The binding site on this heme-degrading domain-containing protein from Erysipelotrichales posed a problem of mixed chemistry. Aromatic and aliphatic side chains lay close to lysines and aspartates, so a 78-residue minibinder had to cover nonpolar surface while accommodating charges of both signs. All structures and outcomes here were computed, and no affinity was measured.

Target sequence: MDKNYLQYFHFSYTQEHLKQLEAIENELKFSHFDSQDALNLGLSVLDVLKQYQKDIIVQITREEDQAVIFQYMMDCKSQKNINYALLKRNTVLKTGHCSFWKLVSDVVENQSVEAIFADSNCMPVGGAFPIYVGENHVATLAVSGLHDGLDQELIVEALCQYLNKEVCEFTGKLF

Starting binder: RRRFDDFEDELDEDDDDENARLLRRLIRMQRHFRRRNGDVDSPAMRELSAIIRRLRNGRVGYIDVDFDDLYYIMKELA

Here is the predicted structure of the unmutated complex.
Amino acid sequence: MDKNYLQYFHFSYTQEHLKQLEAIENELKFSHFDSQDALNLGLSVLDVLKQYQKDIIVQITREEDQAVIFQYMMDCKSQKNINYALLKRNTVLKTGHCSFWKLVSDVVENQSVEAIFADSNCMPVGGAFPIYVGENHVATLAVSGLHDGLDQELIVEALCQYLNKEVCEFTGKLF
Amino acid sequence: RRRFDDFEDELDEDDDDENARLLRRLIRMQRHFRRRNGDVDSPAMRELSAIIRRLRNGRVGYIDVDFDDLYYIMKELA
Repeated sequence: MDKNYLQYFHFSYTQEHLKQLEAIENELKFSHFDSQDALNLGLSVLDVLKQYQKDIIVQITREEDQAVIFQYMMDCKSQKNINYALLKRNTVLKTGHCSFWKLVSDVVENQSVEAIFADSNCMPVGGAFPIYVGENHVATLAVSGLHDGLDQELIVEALCQYLNKEVCEFTGKLF
Repeated sequence: RRRFDDFEDELDEDDDDENARLLRRLIRMQRHFRRRNGDVDSPAMRELSAIIRRLRNGRVGYIDVDFDDLYYIMKELA
């Protein structure tokens, strides 16, 4: 694989950045999650998005039966972005972590760019986040439309707003 | 939102280095693919050409590019 492709994703991440993401994931767990939560969380994402001046799609999938239980697609997005959200979700399913965690983890582990992007069923960039109730991965929130670190930041801000929680700052470069 | 105001005010001065850098890298990526695989008419190559055209004519800047599209294009061209 040509290393020139890497320059759009080549950020320096450290073990501290990885720990920050894990702390964020641990803080942003739910006590319960149903379809009303999916609706309200999806609307929270769109509310926070008003700060960004860009269109996205938002998708929430219930993992028990893999049903999409919330989706909203803004005018400038298309089926491609739905497919990207699905690939980001697949990264979450594979790792149990948000999709941005996988990118940061691979960079910390000095994985080659070819290895990072080798799994055609995954998209290890920001924009998908597991919804846990206890230890159960009950749903996945995914977005597509911003830069990968900004998709992650959008999700984290929306979760903080919806859950009325605060998290540690991620201090790594977002785009 | 407010793109009309920004468009007329901008001359793209604040983003020129980023825009030029992104444009040059996308052109290099397209050239590299063509050297390895020939002139293939594929969805990924067509999308890359469209992004290059929009950046070159100034209708979009670096911040406006959908990076998930770029990620997907890179995967397909690799």

Each variant was compared with the parent sequence, the best design up to that point. Swaps always refer to binder residues.

## Variant 1: R25L and A78F

R25, in helix 1, lay against target Y8, and the terminal A78 against target Y5. Swapping both left predicted binding about the same, and the parent sequence stayed. L25 reached target Y8 and F9, while F78 met M1, Y5 and V113. The added nonpolar contact may have been offset by loss of the salt bridge from binder E47 to target K80.

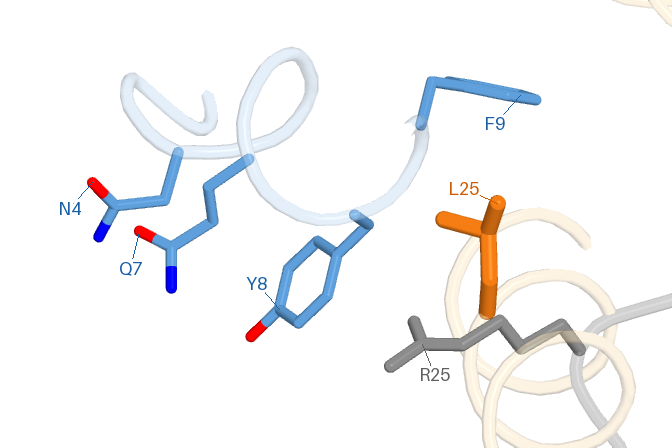
R25L near target Y8 and F9, with the old side chain in gray, the new one in orange and target residues in blue. These views use one predicted model apiece and draw its polar contacts as dashes; only those that persist from model to model count as bonds in the text.

## Variant 2: E47Y and D68M

E47, in helix 2, paired with target K80. D68, in helix 3, formed a salt bridge with target K88, hydrogen-bonded to S144 and touched Y84 and M123, though it sat near the like-charged D151. The predicted effect was negative, and neither swap was kept. The binder could not be placed reliably. Removing two carboxylates that faced lysines was a plausible cause, but their shares could not be separated.

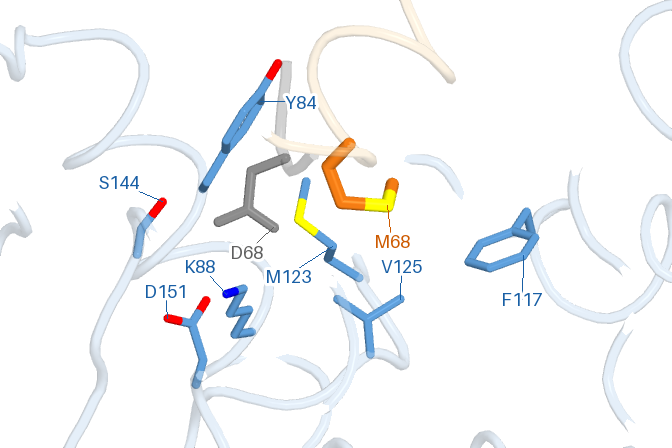
D68M with target Y84, K88, S144 and D151.

## Variant 3: H32Q and Y71K

H32, in helix 1, grazed target Y5, while Y71, in helix 3, covered target F9, F117, M123, P124 and V125. The pair made no appreciable predicted difference and was set aside. Q32 hydrogen-bonded to target D2. K71 retained F9 and V125, bonded to the F9 backbone and paired with target D148, perhaps making up for the lost ring.

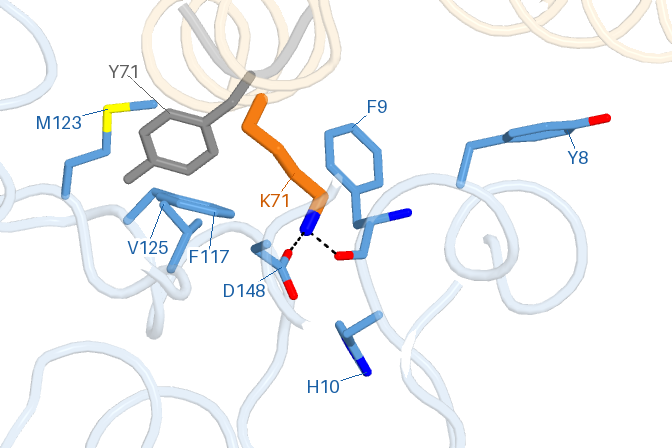
Y71K among target F9, F117, V125 and D148.

## Variant 4: D69K

D69, in helix 3, made a salt bridge with target K80 and a hydrogen bond with Y84. This variant was predicted to bind far worse and was discarded. No dependable binding arrangement emerged, probably because the swap replaced attraction to K80 with repulsion.

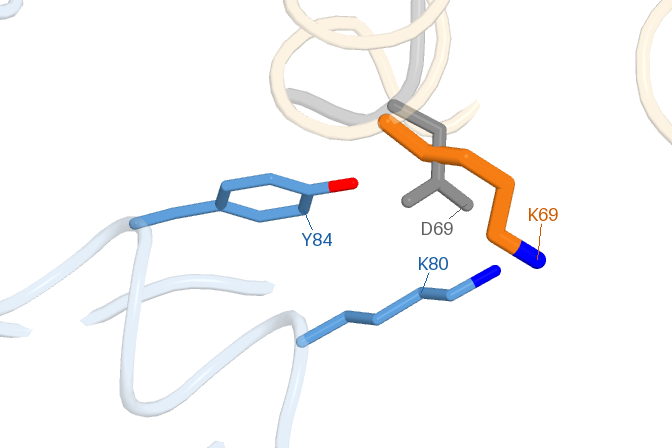
D69K beside target K80 and Y84.

## Variant 5: R25A and F67Y

R25 rested on target Y8, and F67, in helix 3, on target H147. The predicted effect was strongly positive, and this variant became the parent sequence. A25 still touched Y8, while Y67 kept H147, added contacts with target Y8 and F9, and hydrogen-bonded to Y8. The binder shifted, bringing its R28 to target Y5 and its H32 and R36 to target E114. A smaller residue at 25 and a more connected ring at 67 may have improved the seating, but neither could be credited alone.

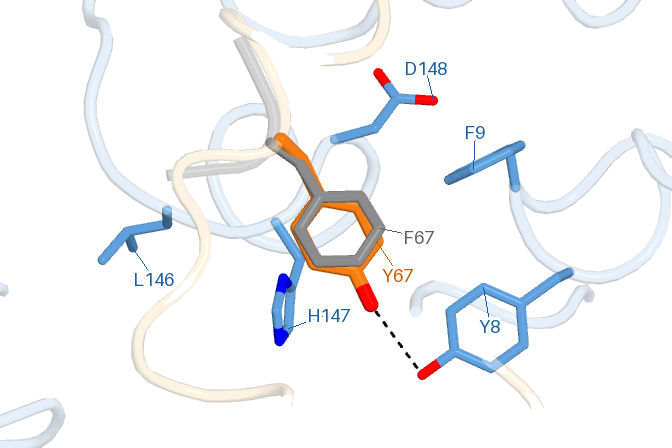
F67Y with target Y8, F9 and H147.

## Variant 6: Y67T and L70M

Y67 spanned target Y8, F9 and H147, and L70, also in helix 3, touched F9. Predicted binding was worse, so both swaps were dropped. M70 preserved the F9 contact. T67 kept H147 and bonded to the target D148 backbone but lost Y8 and F9, suggesting that threonine was too short to replace the ring.

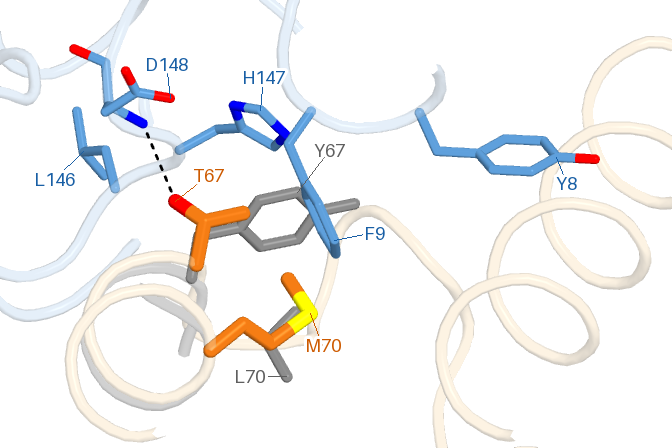
Y67T and L70M near target Y8, F9, H147 and D148.

## Variant 7: Y72D

Y72, in helix 3, lay across target Y84 and L87. The swap had a negative predicted effect and was not retained. D72 touched only Y84, and the hydrogen bond from binder Y67 to target Y8 disappeared. A short, charged side chain probably made a poor cover for this nonpolar patch.

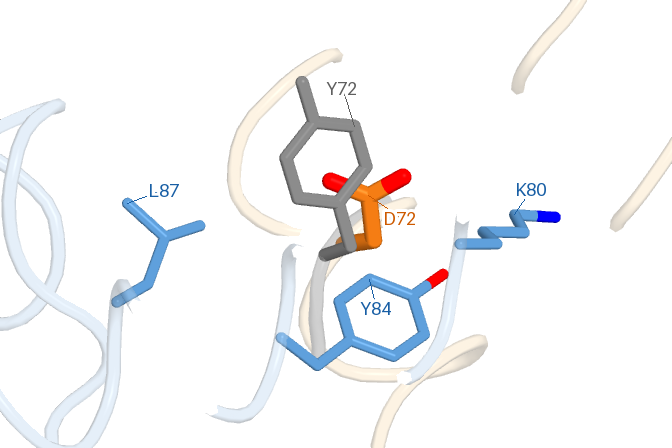
Y72D next to target Y84 and L87.

## Variant 8: I63E

I63, in the loop before helix 3, made a backbone hydrogen bond to target K54. The variant was predicted to bind better and became the parent sequence. E63 made the same bond, so the contacts did not explain the gain. An acid near K54 may simply have been electrostatically favorable.

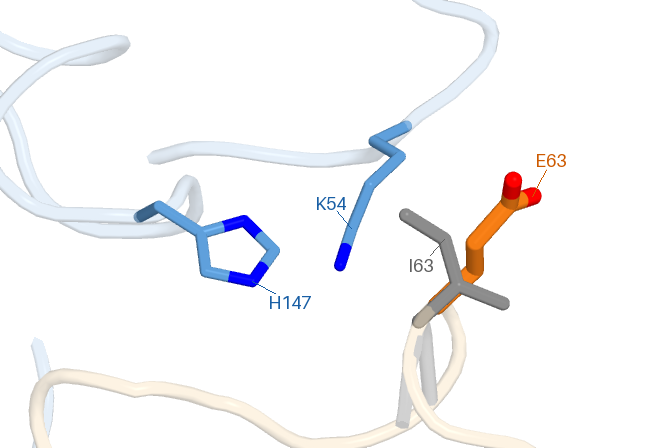
I63E with target K54 and H147.

## Variant 9: D66S

Loop residue D66 formed a salt bridge with target K77 and a hydrogen bond with N81. With serine there, the binder was predicted to bind worse, and D66 stayed. S66 only brushed target G145, L146 and H147, and the binder shifted, losing helix 1 contacts with target Y5 and Y8. The carboxylate had probably helped hold it in register.

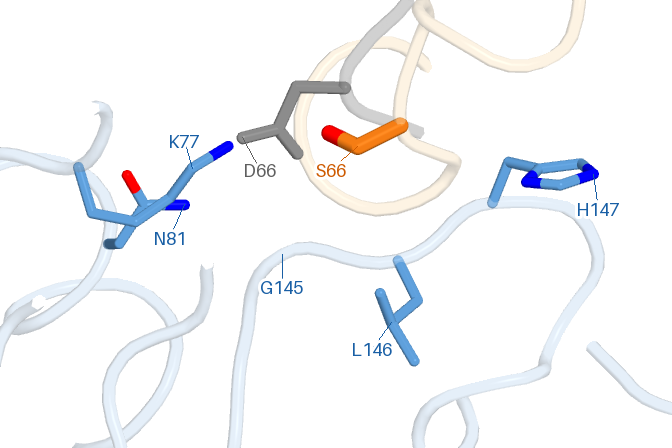
D66S near target K77, N81 and G145.

## Variant 10: Y67E and D69E

Y67 contacted target Y8, F9 and H147, while D69 engaged target K80 and Y84. Together the swaps had a negative predicted effect and were rejected. E69 kept the salt bridge but lost the hydrogen bond to Y84. E67 gave up Y8 and F9 and, despite bonding to the backbone of target D148, brought like charges together there. Either change could have contributed.

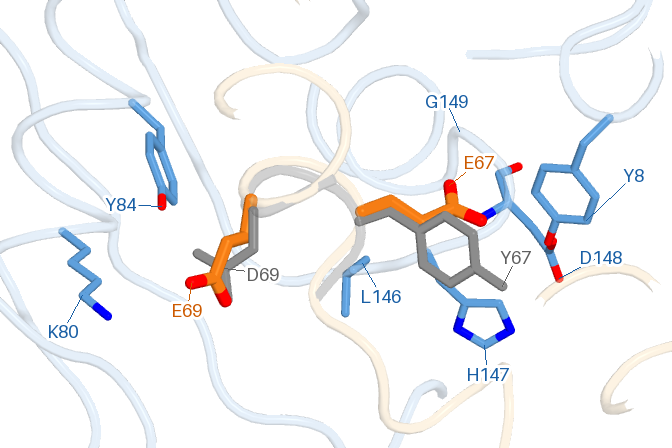
Y67E and D69E with target Y8, K80, Y84 and D148.

## Variant 11: E18R and D68P

E18, in helix 1, made only slight contact with target Y8, whereas D68 engaged target Y84, K88, M123 and S144. The predicted effect was strongly negative, and the parent sequence stood. The binder's position became uncertain. D68P was the likelier cause, since proline removes the carboxylate and can distort a helix, although it was not tested alone.

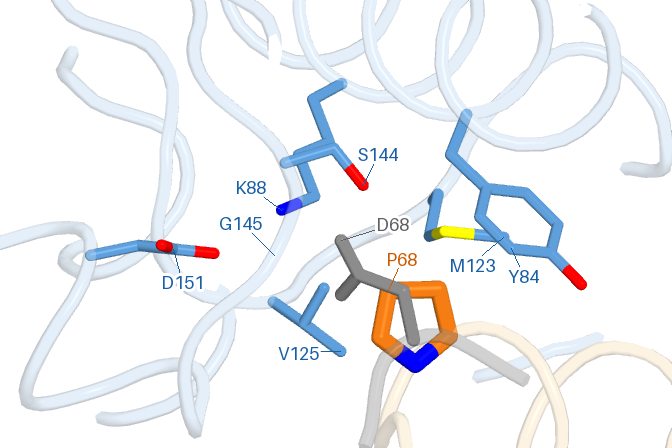
D68P among target Y84, K88, M123 and S144.

## Variant 12: F33Y and A78N

F33, in helix 1, skimmed target Y5 and E114, and A78 touched E114. This pair was predicted to bind worse and was abandoned. Y33 found no consistent partner, and N78 met target F117. Binder H32 and R36 both lost target E114, so the more polar residues may have unsettled this edge of the interface.

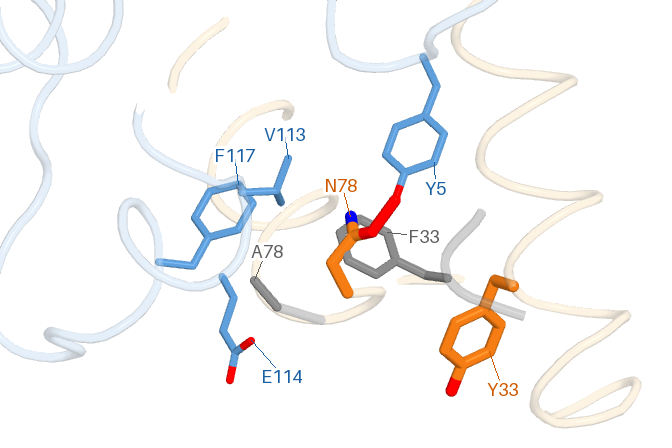
F33Y and A78N near target Y5, E114 and F117.

## Variant 13: S42T and M74A

Loop residue S42 had no persistent target contact, while M74, in helix 3, nestled against target F9, V113 and F117. Predicted binding was far worse, and neither swap was carried forward. T42 likewise had no stable partner, and A74 merely grazed target Y5. Several helix 1 contacts also vanished. The likeliest explanation was an unfilled hydrophobic space where the methionine had been.

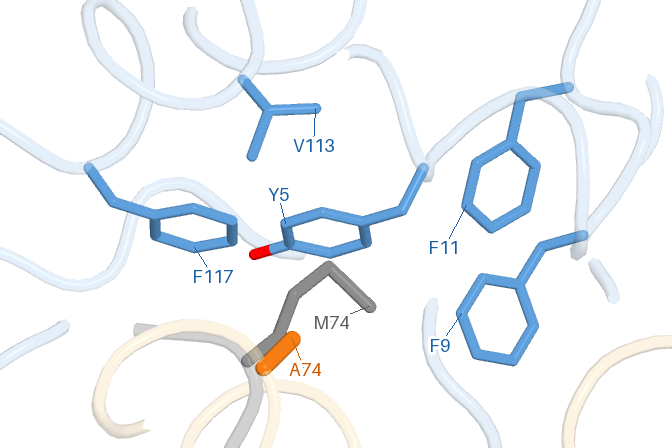
M74A with target Y5, F9, V113 and F117.

## Variant 14: Y67F and Y71K

Y67 touched target Y8, F9 and H147. Y71 touched target F9, F117, V125 and D148, hydrogen-bonding to D148 and the F9 backbone. The predicted effect was neutral, leaving the parent sequence in place. F67 retained only H147 and K71 only V125, so the contacts did not account for this tolerance. The result cautioned against attributing the gain in variant 5 to the tyrosine hydroxyl.

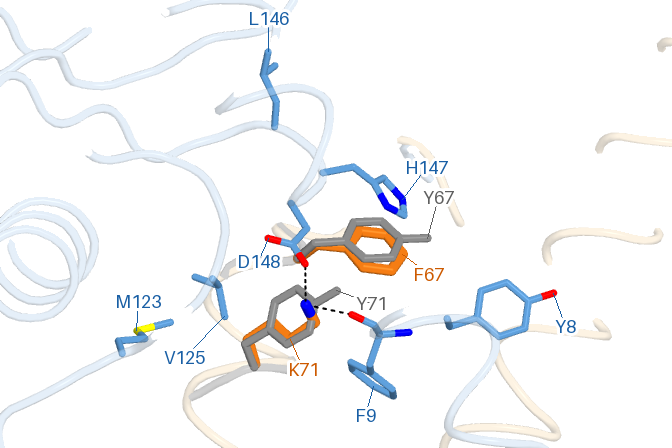
Y67F and Y71K near target F9, V125, H147 and D148.

## Variant 15: Y62R and D66E

Loop residue Y62 had marginal contact with target Y8, and D66 bonded to target K77 and N81. The predicted effect was positive, and both swaps entered the parent sequence. R62 formed a salt bridge with target D148, while E66 kept both aspartate partners and added G145. Binder D64 also paired with target K54. Better charge matching along the loop probably helped, though the swaps were not separated.

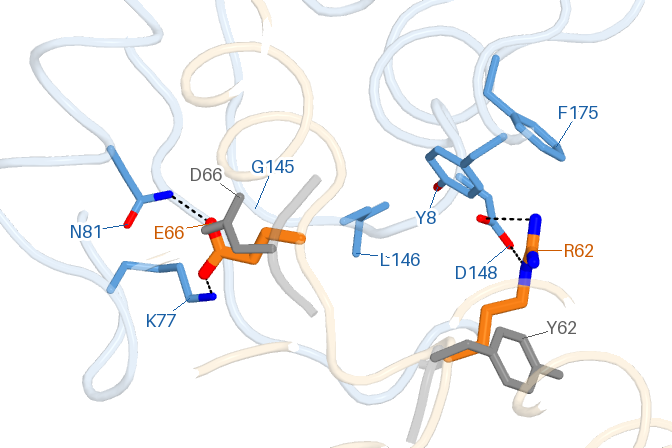
Y62R and D66E with target K77, N81, G145 and D148.

## Variant 16: V65I and Y72M

V65, in the loop, lightly touched target H147, and Y72 covered target Y84 and L87. Predicted binding was essentially unchanged, and the swaps were not adopted. I65 remained peripheral, while M72 kept Y84 and exchanged L87 for target M123. Set against Y72D, this suggested that position 72 needed nonpolar bulk more than a ring.

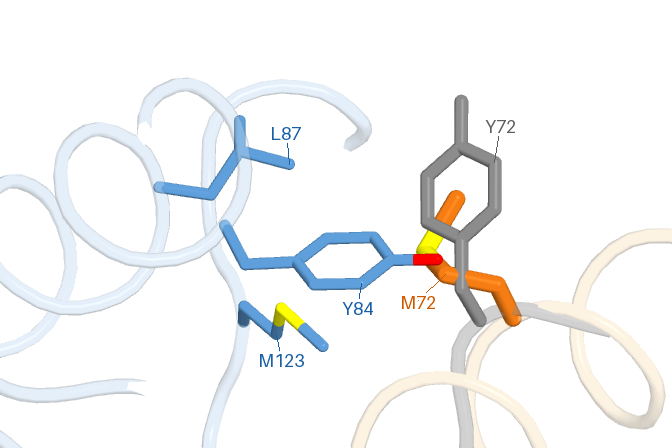
Y72M beside target Y84, L87 and M123.

## Variant 17: E66F and Y67Q

E66 engaged target K77, N81 and G145. Y67 by now contacted target Y8, F9, V125, H147, D148 and F175, with a main-chain hydrogen bond to L146. The variant was predicted to bind far worse and was discarded. F66 touched G145 and L146 but lost K77 and N81. Q67 kept the main-chain bond but lost Y8, F9 and F175. Removing both a salt bridge and aromatic packing probably explained the size of the drop.

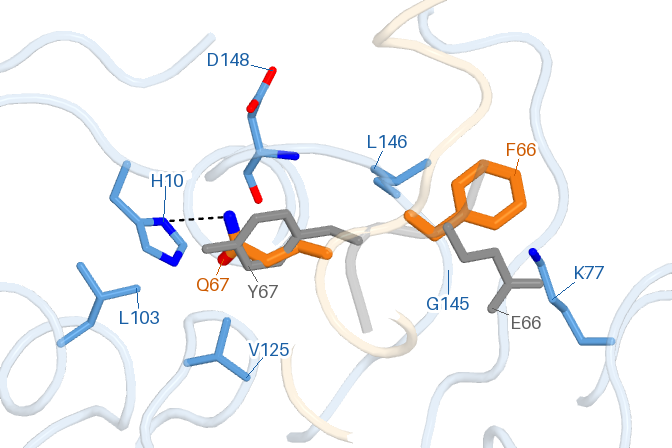
E66F and Y67Q near target K77, V125, G145, L146 and D148.

## Variant 18: H32Y and R62T

H32 lay against target Y5, and R62 paired with target D148. The swaps had a strongly negative predicted effect and were not kept. Y32 still touched Y5, whereas T62 only brushed target H147. The lost salt bridge was the more evident explanation, although a cost from the larger ring at 32 could not be excluded.

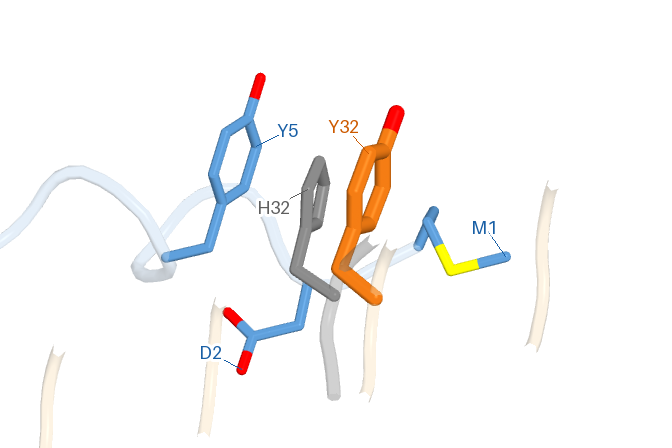
H32Y with target M1, D2 and Y5.

## The resulting design and its site

Variant 15 was the best design overall, carrying R25A, Y62R, I63E, D66E and F67Y. It was predicted to bind far better than the starting binder, with a confidently modelled interface.

Final binder: RRRFDDFEDELDEDDDDENARLLRALIRMQRHFRRRNGDVDSPAMRELSAIIRRLRNGRVGREDVEYDDLYYIMKELA

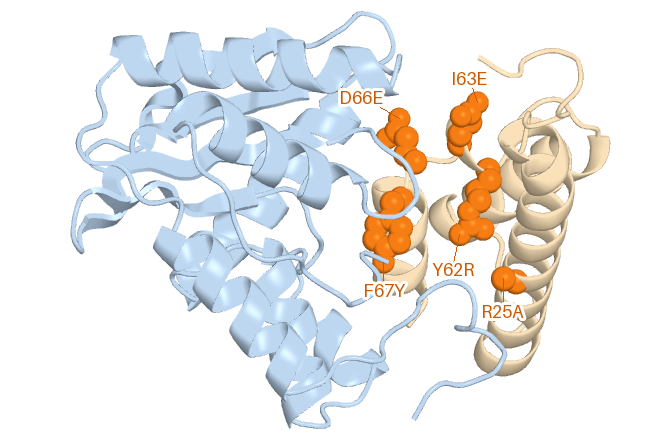
The final complex, with the target in pale blue, the binder in pale orange and side chains that differ from the start as orange spheres.

Helix 3 and the preceding loop carried most of the interface, while helix 1 covered target Y5, Y8 and F9. The predictions favored acids at binder positions 66, 68 and 69, facing target K77, K88 and K80 respectively. They also favored glutamate at 63, near target K54, and arginine at 62, opposite target D148. The preferred nonpolar contacts came from an aromatic ring at 67, a bulky uncharged residue at 72 against target Y84, and methionine at 74 against target F9 and F117. Alanine at 25 accompanied the largest gain, and position 71 accepted either tyrosine or lysine.

The predictions disfavored reversing the charge at 69, removing the acid at 66 and placing aspartate at 72. With less certainty, because the swaps came in pairs, they also argued against losing the acid at 68 or the arginine at 62, shortening 74, and replacing the ring at 67 with a nonaromatic polar side chain.